# Designing an antibody against an HTH cro/C1-type domain-containing protein

Target, an HTH cro/C1-type domain-containing protein: MKNNIHEQRKQMKLSQAELADLTQVTRQTINAIENNKYDPSLDLAFSIAHILKTPIEKLFIWEEPQND

Starting antibody Fv, with heavy (H:) and light (L:) chains each numbered sequentially: VH: QVQLVQSGAEVKKPGSSVKVSCKASGGNLTVYAVHWVRQAPGQGLEWMGIIAPSSGETYYNQRFKGRVTITADESTSTAYMELSSLRSEDTAVYYCARMSVLDDDDDDETVWGQGTLVTVSS VL: DIVMTQTPLSLSVTPGQPASISCRSSQSLLDSDGTNYLHWYLQKPGQSPQLLIYEASNRASGVPDRFSGSGSGTDFTLKISRVEAEDVGVYYCMQHFQAPRTFGQGTKLEIK

Predicted complex (target, then binder):
């Protein structure tokens, strides 16, 4: 799932490691989510959105799958 | 050039609490994650926890078993660390620090406060 | 918690001679992106710690090129090619692979 985590955490001056500390996951997990390689649990998604002070619907971008 | 200025040394009795302040100066946009680290006399460094001042979110080293509380006041650019139920083993210099190196940015934003000596004795 | 073990704990060096400090972690600090999440700090006498090396091998801003870091996974080394009087202090390795962040015991460097 596409997201704006990189942009938003940079605006907050947070490293991936610091965001990982605050959300109680590994930096590896944050990096994977940020790079579209892993979808977070709902709880983790809300936690990230809270820390980044960004509404979850602006932070994560769902695109309808193309059937063609 | 951001500086972290900490409150002065304190002498405390066992069982009491201490609250150390850490004020960022040199900028209006100094809303960075703040780490707390302590150093007992003649000992190494021990990480205590982190706060994101804008959201107030924290994470604590479980070694302190709920005795540490880290808070921040974004409007004054000040973070606080409170350690309760003090023991003689808590005698240490307490540091606040900005410890980030951003992934795709050359900015060196690492800075440590001058340290606050807390002495716990009867 | 990730345990960080430094050797030696004390080092006495003649000025102009090299020095080497080893740091070993209880688990790998190497991420899937090829980055090692290990820092080196120097605490000079009477001062706060300062960053020397980040991510195993990158010198922090203003750090002389006589300082170098190497290693990967669980074994890391800090080298000083020519020790100077201003290099005295205690050197710490620190991991930021996962919380809680943990430090080695420190290596005290002295001039003999």
């Amino acid at each position: 799932m596409k997201n704006n985590i990189h942009e938003q955490r940079k605006q907050m001056k947070l490293s991936q490691a610091e965001l990982a500390d605050l959300t109680q996951v590994t930096r590896q997990t944050i990096n994977a989510i940020e790079n579209n390689k892993y979808d977070p649990s709902l709880d983790l998604a809300f936690s990230i959105a809270h820390i980044l002070k960004t509404p979850i619907e602006k932070l994560f971008i769902w695109e309808e799958p193309q059937n063609d | 050039q951001v500086q972290l200025v900490q409150s002065g040394a304190e002498v405390k009795k066992p069982g009491s609490s201490v609250k150390v302040s850490c004020k960022a100066s040199g900028g209006n946009l100094t809303v960075y994650a703040v780490h707390w680290v302590r150093q007992a006399p003649g000992q190494g460094l021990e990480w205590m926890g982190i706060i994101a001042p804008s959201s107030g979110e924290t994470y604590y080293n479980q070694r302190f078993k709920g005795r540490v509380t880290i808070t921040a006041d974004e409007s004054t650019s000040t973070a606080y660390m409170e350690l309760s139920s003090l023991r003689s083993e808590d005698t240490a210099v307490y540091y606040c620090a900005r410890m980030s190196v951003l992934d795709d940015d050359d900015d060196d934003e690492t800075v440590w406060g001058q340290g606050t000596l807390v002495t716990v004795s009867s | 918690d990730i345990v960080m073990t430094q050797t030696p704990l004390s080092l006495s060096v003649t000025p102009g001679q090299p020095a080497s400090i080893s740091c070993r972690s209880s688990q790998s600090l190497l991420d899937s992106d090829g980055t090692n999440y290990l820092h080196w700090y120097l605490q000079k006498p009477g001062q706060s710690p300062q960053l020397l090396i980040y991510e195993a091998s990158n010198r922090a801003s203003g750090v002389p090129d006589r300082f170098s870091g190497s290693g990967s996974g669980t074994d890391f080394t800090l080298k000083i090619s020519r020790v100077e009087a201003e290099d005295v202090g205690v050197y710490y390795c620190m991991q930021h692979f996962q919380a809680p962040r943990t430090f080695g015991q420190g290596t005290k460097l002295e001039i003999k």

All structures and binding effects here are computed estimates, untested by experiment.

## Around the target's Glu18, Asp21 and Arg27

Problem: Determine whether H:I50H with H:R98Q and L:R101H retains, exceeds or falls short of the binding of the reference, our best design so far (initially the starting Fv).

Solution: It is predicted to fall far short. In the reference, H:Ile50 rests against the target's Glu18 and Asp21 (target residues carry no prefix), L:Arg101 forms a salt bridge with Asp21, and H:Arg98 has no stable target contact. The variant cannot be placed reliably, so disruption at this acidic patch is only an inference.

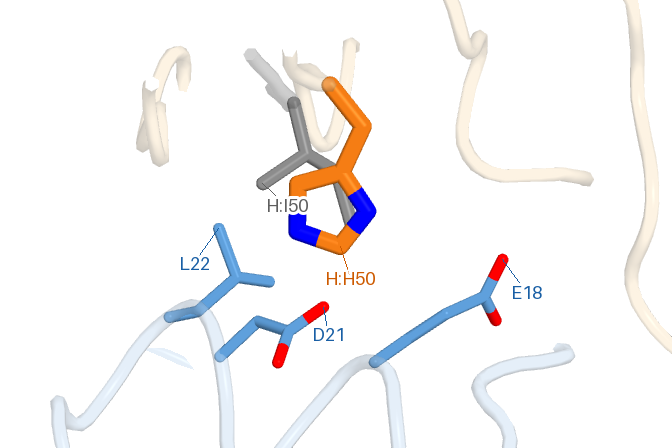
H:I50H near Glu18, Asp21 and Leu22, with the old side chain gray, the new one orange and target residues blue. The close-ups each come from a single predicted structure, whose polar contacts are dashed; some don't hold up in repeat predictions, and the text doesn't count them.

Problem: Can we order L:D31L without worrying about losing binding?

Solution: No, predicted binding drops. L:Asp31 pairs with Arg27 and touches Gln28. Leucine touches both, and L:Ala99 gains contact with Asp21, but packing apparently cannot replace the carboxylate.

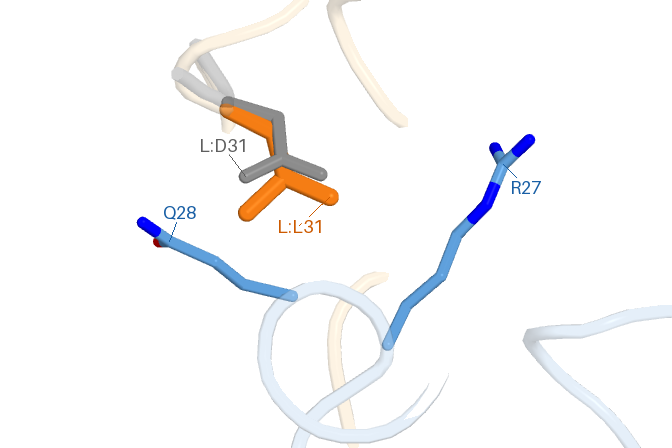
L:D31L beside Arg27 and Gln28.

Problem: How would H:I50N, H:E109D and L:S32I change the interaction?

Solution: They are expected to weaken it. Asparagine makes the H:Ile50 site polar, aspartate shortens the side chain pairing with Lys13, and isoleucine adds bulk where L:Ser32 grazes Gln28. The new binding arrangement is uncertain, and no single swap can be blamed.

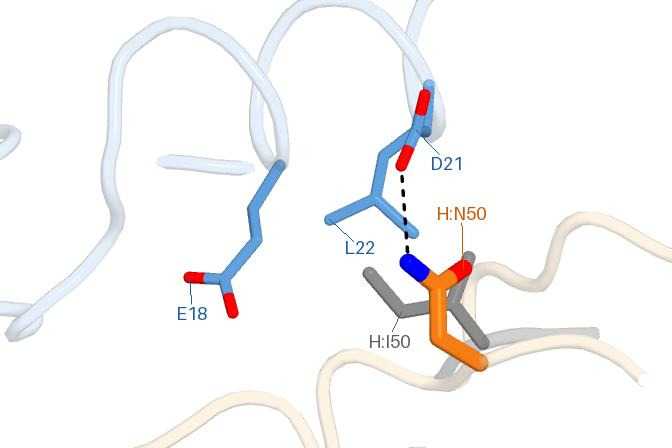
H:I50N near Glu18, Asp21 and Leu22.

Problem: Would H:S100F with H:D104R be a gain or a loss for binding?

Solution: A predicted loss. Phenylalanine lies against Glu18 without serine's hydrogen bond, and arginine gives up the salt bridge from H:Asp104 to Lys10. A new pairing of H:Asp108 with Lys13 seems insufficient compensation.

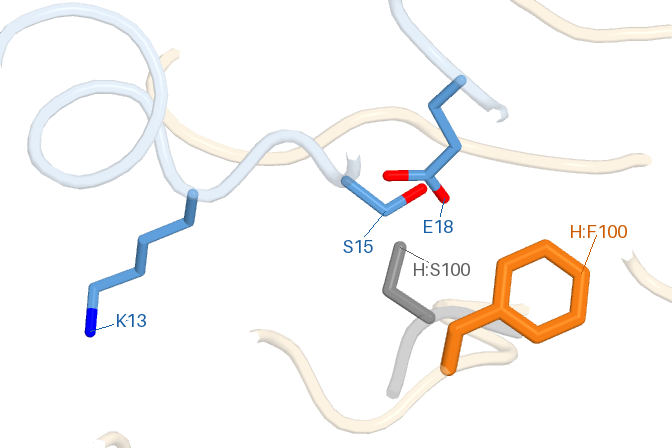
H:S100F with Lys13, Ser15 and Glu18.

Problem: Determine whether H:E57L with H:S100K and H:D104Q matches, exceeds or falls short of the reference.

Solution: Its modeled binding falls short. Leucine keeps the packing of H:Glu57 against the target's His50 and Ile51 but loses the hydrogen bond to His50. Neither lysine nor glutamine engages the target steadily, so their predecessors' bonds to Glu18 and Lys10 also vanish. A positive charge near an acid does not guarantee a salt bridge.

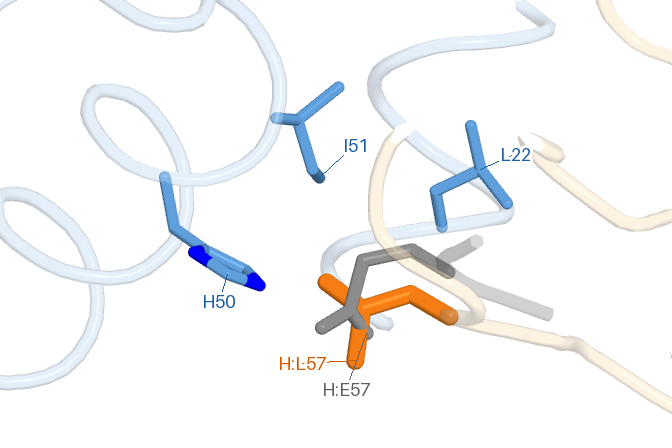
H:E57L beside the target's Leu22, His50 and Ile51.

Problem: Can we order H:A33H with L:S32T and L:A99D without risking binding?

Solution: No, binding is expected to drop sharply. Little H:Ala33 sits against Glu18, while L:Ser32 and L:Ala99 only brush Gln28 and Asp21, respectively. Histidine may crowd its site and aspartate may repel Asp21, but there is no dependable structure to check.

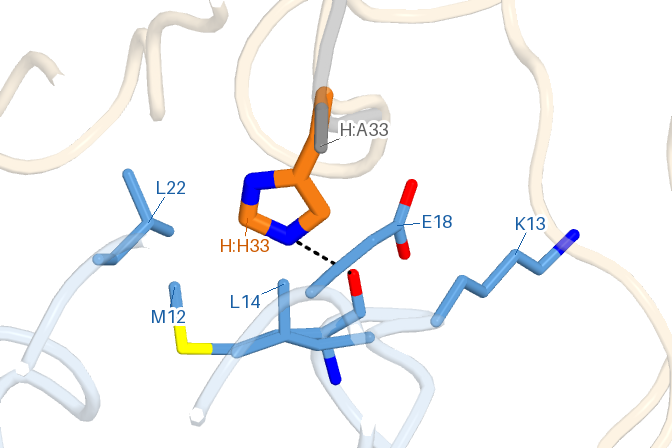
H:A33H among Leu14, Glu18 and Leu22.

Problem: How would L:D31L with L:R101Y change the interaction?

Solution: It would weaken, by prediction. The new contacts are uncertain, but neutral side chains cannot preserve the salt bridges from L:Asp31 to Arg27 and L:Arg101 to Asp21. Since L:D31L is unfavorable alone, the tyrosine's share is unknown.

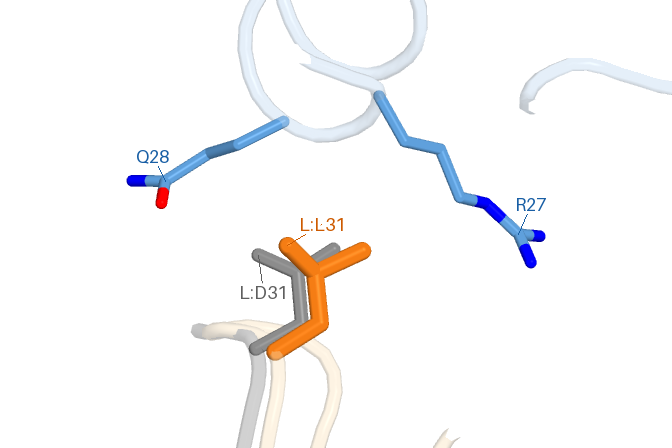
L:D31L near Arg27 and Gln28.

## The heavy-chain loops and CDR-L1

Problem: Would H:D104G be a gain or a loss?

Solution: A computed loss. Aspartate pairs with Lys10, whereas glycine makes no lasting contact. Glycine may also loosen the loop, but arginine and glutamine forfeit the same salt bridge, which suggests that the negative charge matters.

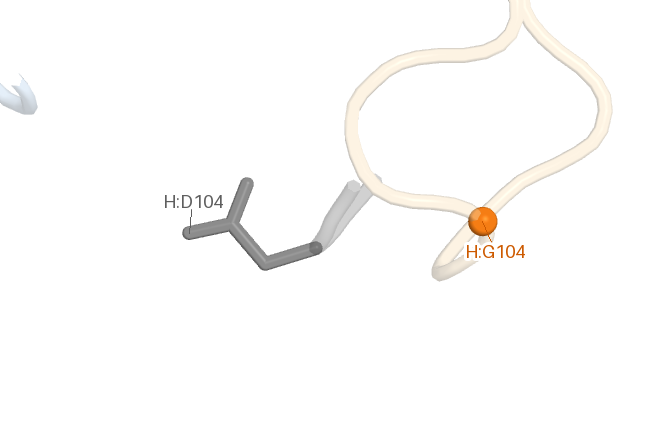
H:D104G, with the old binder laid onto the new pose and no target residue close enough to draw.

Problem: Determine whether H:T58I retains, exceeds or falls short of the reference's binding.

Solution: It is predicted to fall short. Both threonine and isoleucine merely skim Leu22. Nearby, H:Ala52 loses Leu22 while H:Ser55 gains Lys53, an exchange that does not clearly explain the result.

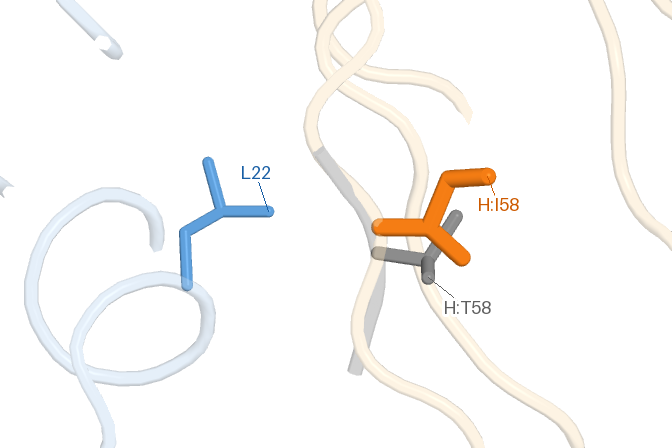
H:T58I near Leu22.

Problem: Can we order H:I50H with H:Y59N and H:D103H and expect to keep binding?

Solution: No, predicted binding falls steeply. The swaps replace isoleucine against Glu18 and Asp21, tyrosine against Asp21 and Gln24, and an aspartate that pairs with Arg9, albeit near the like-charged Glu34. No trustworthy complex emerges. Both designs containing H:I50H fare very poorly, though neither isolates it.

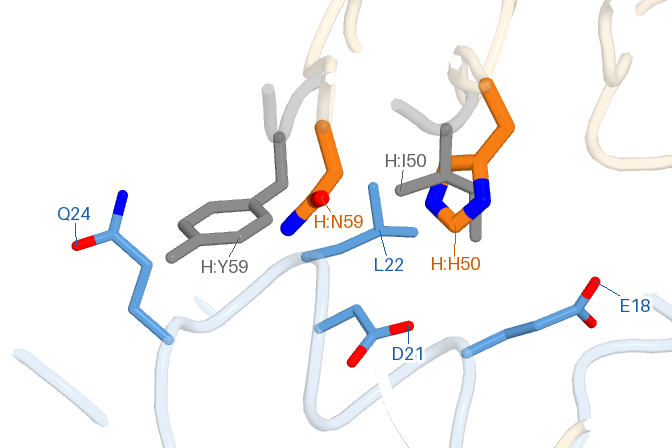
H:I50H and H:Y59N with Glu18, Asp21, Leu22 and Gln24.

Problem: How would H:S54Y, H:R98K and L:D31Q change the interaction?

Solution: They weaken the modeled interaction. Tyrosine turns serine's glancing contact with Met12 into packing, and H:Lys98, like the arginine, has no steady target partner. Glutamine keeps Gln28 but loses the Arg27 salt bridge, a plausible cost, and H:Tyr59 leaves Asp21.

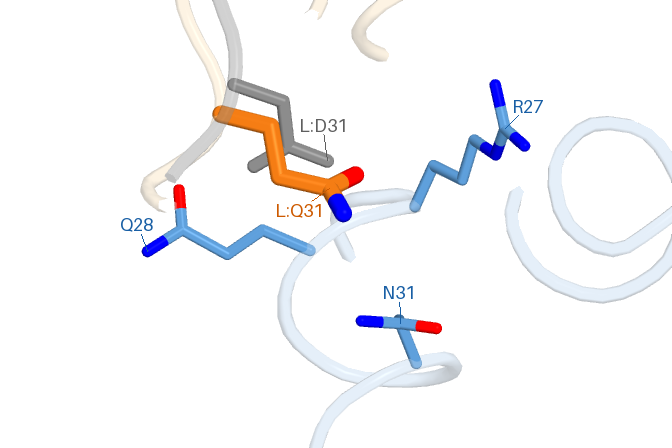
L:D31Q with Arg27, Gln28 and Asn31.

Problem: Would L:D31Q with L:S32T and L:A99N be a gain or a loss?

Solution: An expected loss. Glutamine again gives up Arg27, threonine loses serine's faint touch on Gln28, and asparagine, like alanine, hardly reaches Asp21. L:Glu55 picks up Arg27 and H:Asp104 switches from Lys10 to Arg9, apparently without making up the difference.

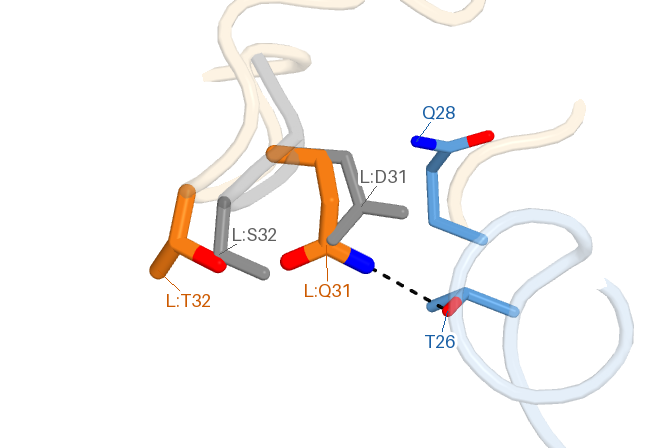
L:D31Q and L:S32T near Thr26 and Gln28, with the old binder laid onto the new pose.

## Around the target's Lys13 to Glu18 and Thr26 to Asn31

Problem: Determine whether H:V101D with L:S32D and L:F97Y matches, exceeds or falls short of the reference.

Solution: It exceeds it in predicted binding and becomes the reference. The old side chains all make marginal contact. Now H:Asp101 hydrogen-bonds to Ser15 and touches Ala17, L:Asp32 makes a backbone hydrogen bond with Gln28, and L:Tyr97 lies against Thr26 and Gln28 while its backbone bonds to that of Arg27. Together these seem to outweigh placing H:Asp101 near acidic Glu18 and losing the bond between H:Ser100 and Glu18.

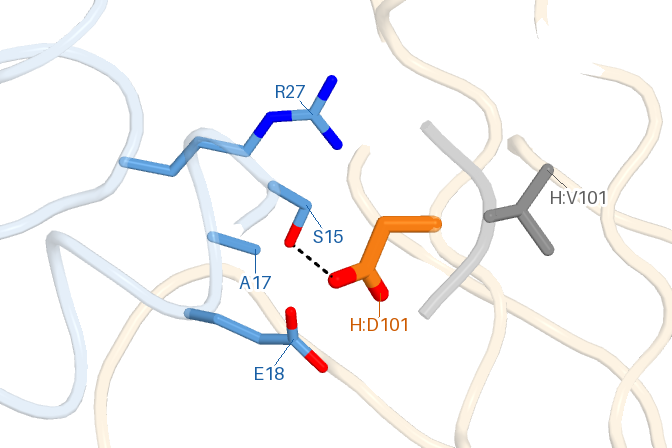
H:V101D with Ser15, Ala17, Glu18 and Arg27.

Problem: Can we order H:Y32S without worrying about binding?

Solution: Yes, predicted binding holds about steady, and the reference stays. Tyrosine leans on Lys13, which serine scarcely reaches, while H:Tyr59 regains Asp21. The aromatic ring appears dispensable.

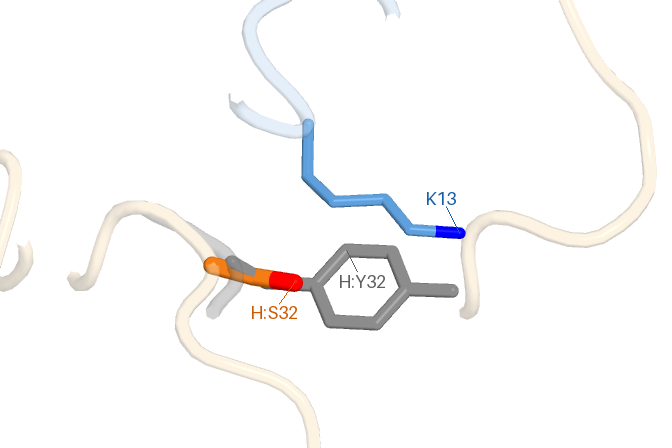
H:Y32S beside Lys13.

Problem: How would H:V31I with H:Y32G change the interaction?

Solution: They are predicted to strengthen it, and both carry forward. Valine and tyrosine both rest on Lys13; isoleucine has no steady contact, and glycine only grazes Met12 and Lys13. However, H:Thr30 gains a backbone hydrogen bond with Lys13, and H:Asp101 bonds to the Gln16 backbone and escapes Glu18. The loops may settle more favorably, though neither swap alone can take credit.

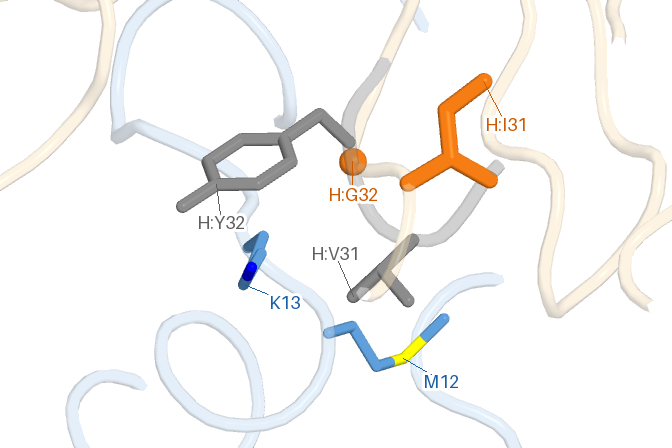
H:V31I and H:Y32G near Met12 and Lys13.

Problem: Would H:H35K with L:A99I be a gain or a loss?

Solution: A large predicted loss. Lysine turns histidine's hydrogen bond to Glu18 into a salt bridge, and isoleucine touches Asp21 as alanine does. Yet histidine's packing disappears, as do the contacts of H:Thr30 with Lys13, H:Ala52 with Leu14 and H:Ser55 with Lys53. Despite new contacts around Met12, the longer side chains may disturb the fit.

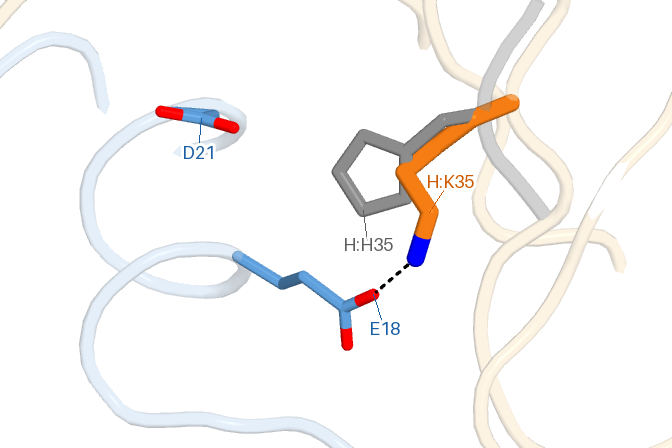
H:H35K near Glu18 and Asp21.

Problem: Determine whether L:H96D retains, exceeds or falls short of the reference's binding.

Solution: Its computed binding exceeds it, making this design the reference. Aspartate keeps histidine's packing against Ala17 and Arg27 and converts the hydrogen bond with Arg27 into a salt bridge. This swap stands alone, so charge pairing with preserved fit is the likely explanation.

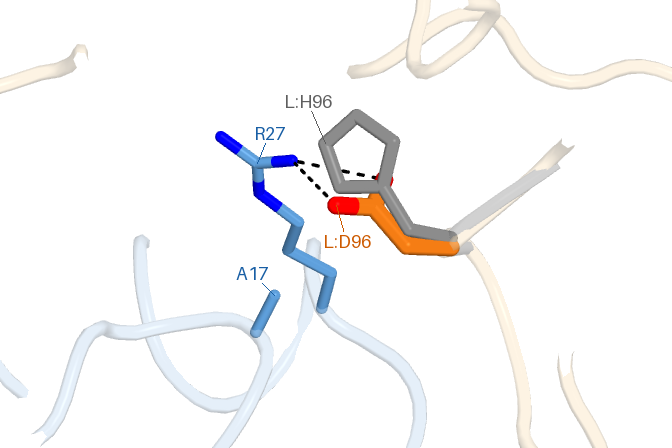
L:H96D beside Ala17 and Arg27.

Problem: Can we order H:N28D with L:D31L without risking binding?

Solution: No, predicted binding drops greatly. H:Asn28 touches Lys13, but aspartate fails to hold it despite the opposite charge. L:Asp31 now hydrogen-bonds to the target's Asn31; leucine offers only packing, and L:Asp33 loses its own bond to Asn31. Losing these polar contacts probably contributes.

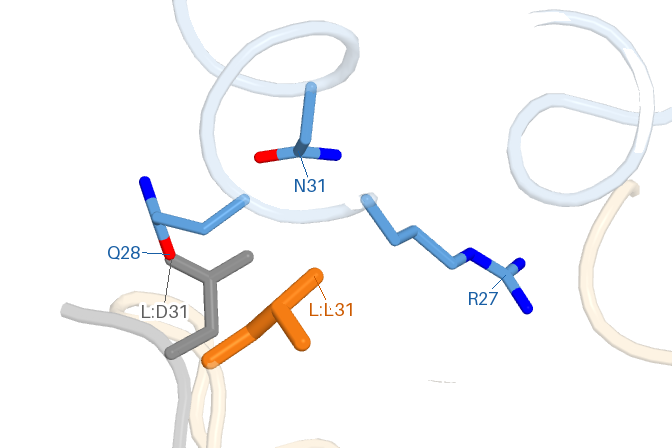
L:D31L with Arg27, Gln28 and Asn31.

## The whole interface

The best design combines H:V31I, H:Y32G, H:V101D, L:S32D, L:H96D and L:F97Y. Its interface is confidently modeled, and its predicted binding is far better than the starting Fv's.

Final sequence: VH: QVQLVQSGAEVKKPGSSVKVSCKASGGNLTIGAVHWVRQAPGQGLEWMGIIAPSSGETYYNQRFKGRVTITADESTSTAYMELSSLRSEDTAVYYCARMSDLDDDDDDETVWGQGTLVTVSS VL: DIVMTQTPLSLSVTPGQPASISCRSSQSLLDDDGTNYLHWYLQKPGQSPQLLIYEASNRASGVPDRFSGSGSGTDFTLKISRVEAEDVGVYYCMQDYQAPRTFGQGTKLEIK

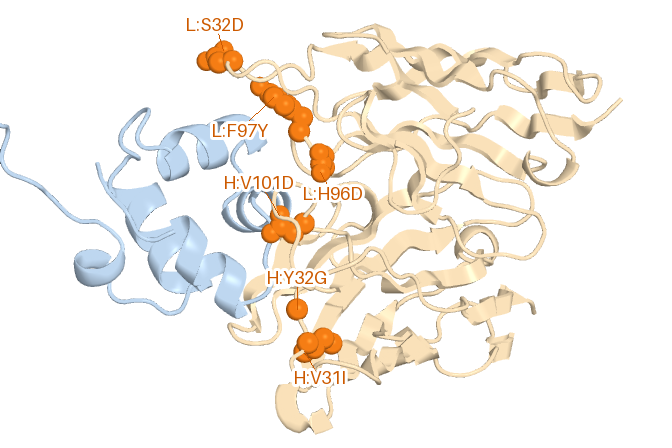
The final complex, with the target pale blue, the binder pale orange and side chains that differ from the start as orange spheres.

What does this target want? Above all, the predictions favor well-placed acids facing its basic residues: L:Asp96 and L:Glu55 at Arg27, H:Asp103 at Arg9 and H:Asp104 at Lys10. They also favor aspartates at L:31 to L:33 along Gln28 and Asn31, L:Tyr97 against Thr26 and Gln28, and H:Asp101 beside Ser15. Single swaps give the clearest support to L:Asp31, L:Asp96 and H:Asp104.

Around Glu18, Asp21 and Leu22, where the evidence comes from combined swaps, the predictions favor keeping small H:Ala33 and L:Ala99, hydrogen-bonding H:His35, hydrophobic H:Ile50 and positive L:Arg101. Alongside, H:Glu57 bonds to the target's His50 and aromatic H:Tyr59 covers Gln24, while H:32 can be small.

The predictions argue against exchanging polar partners for hydrophobic packing, adding bulk at the acidic patch, or introducing a complementary charge at the expense of the surrounding fit.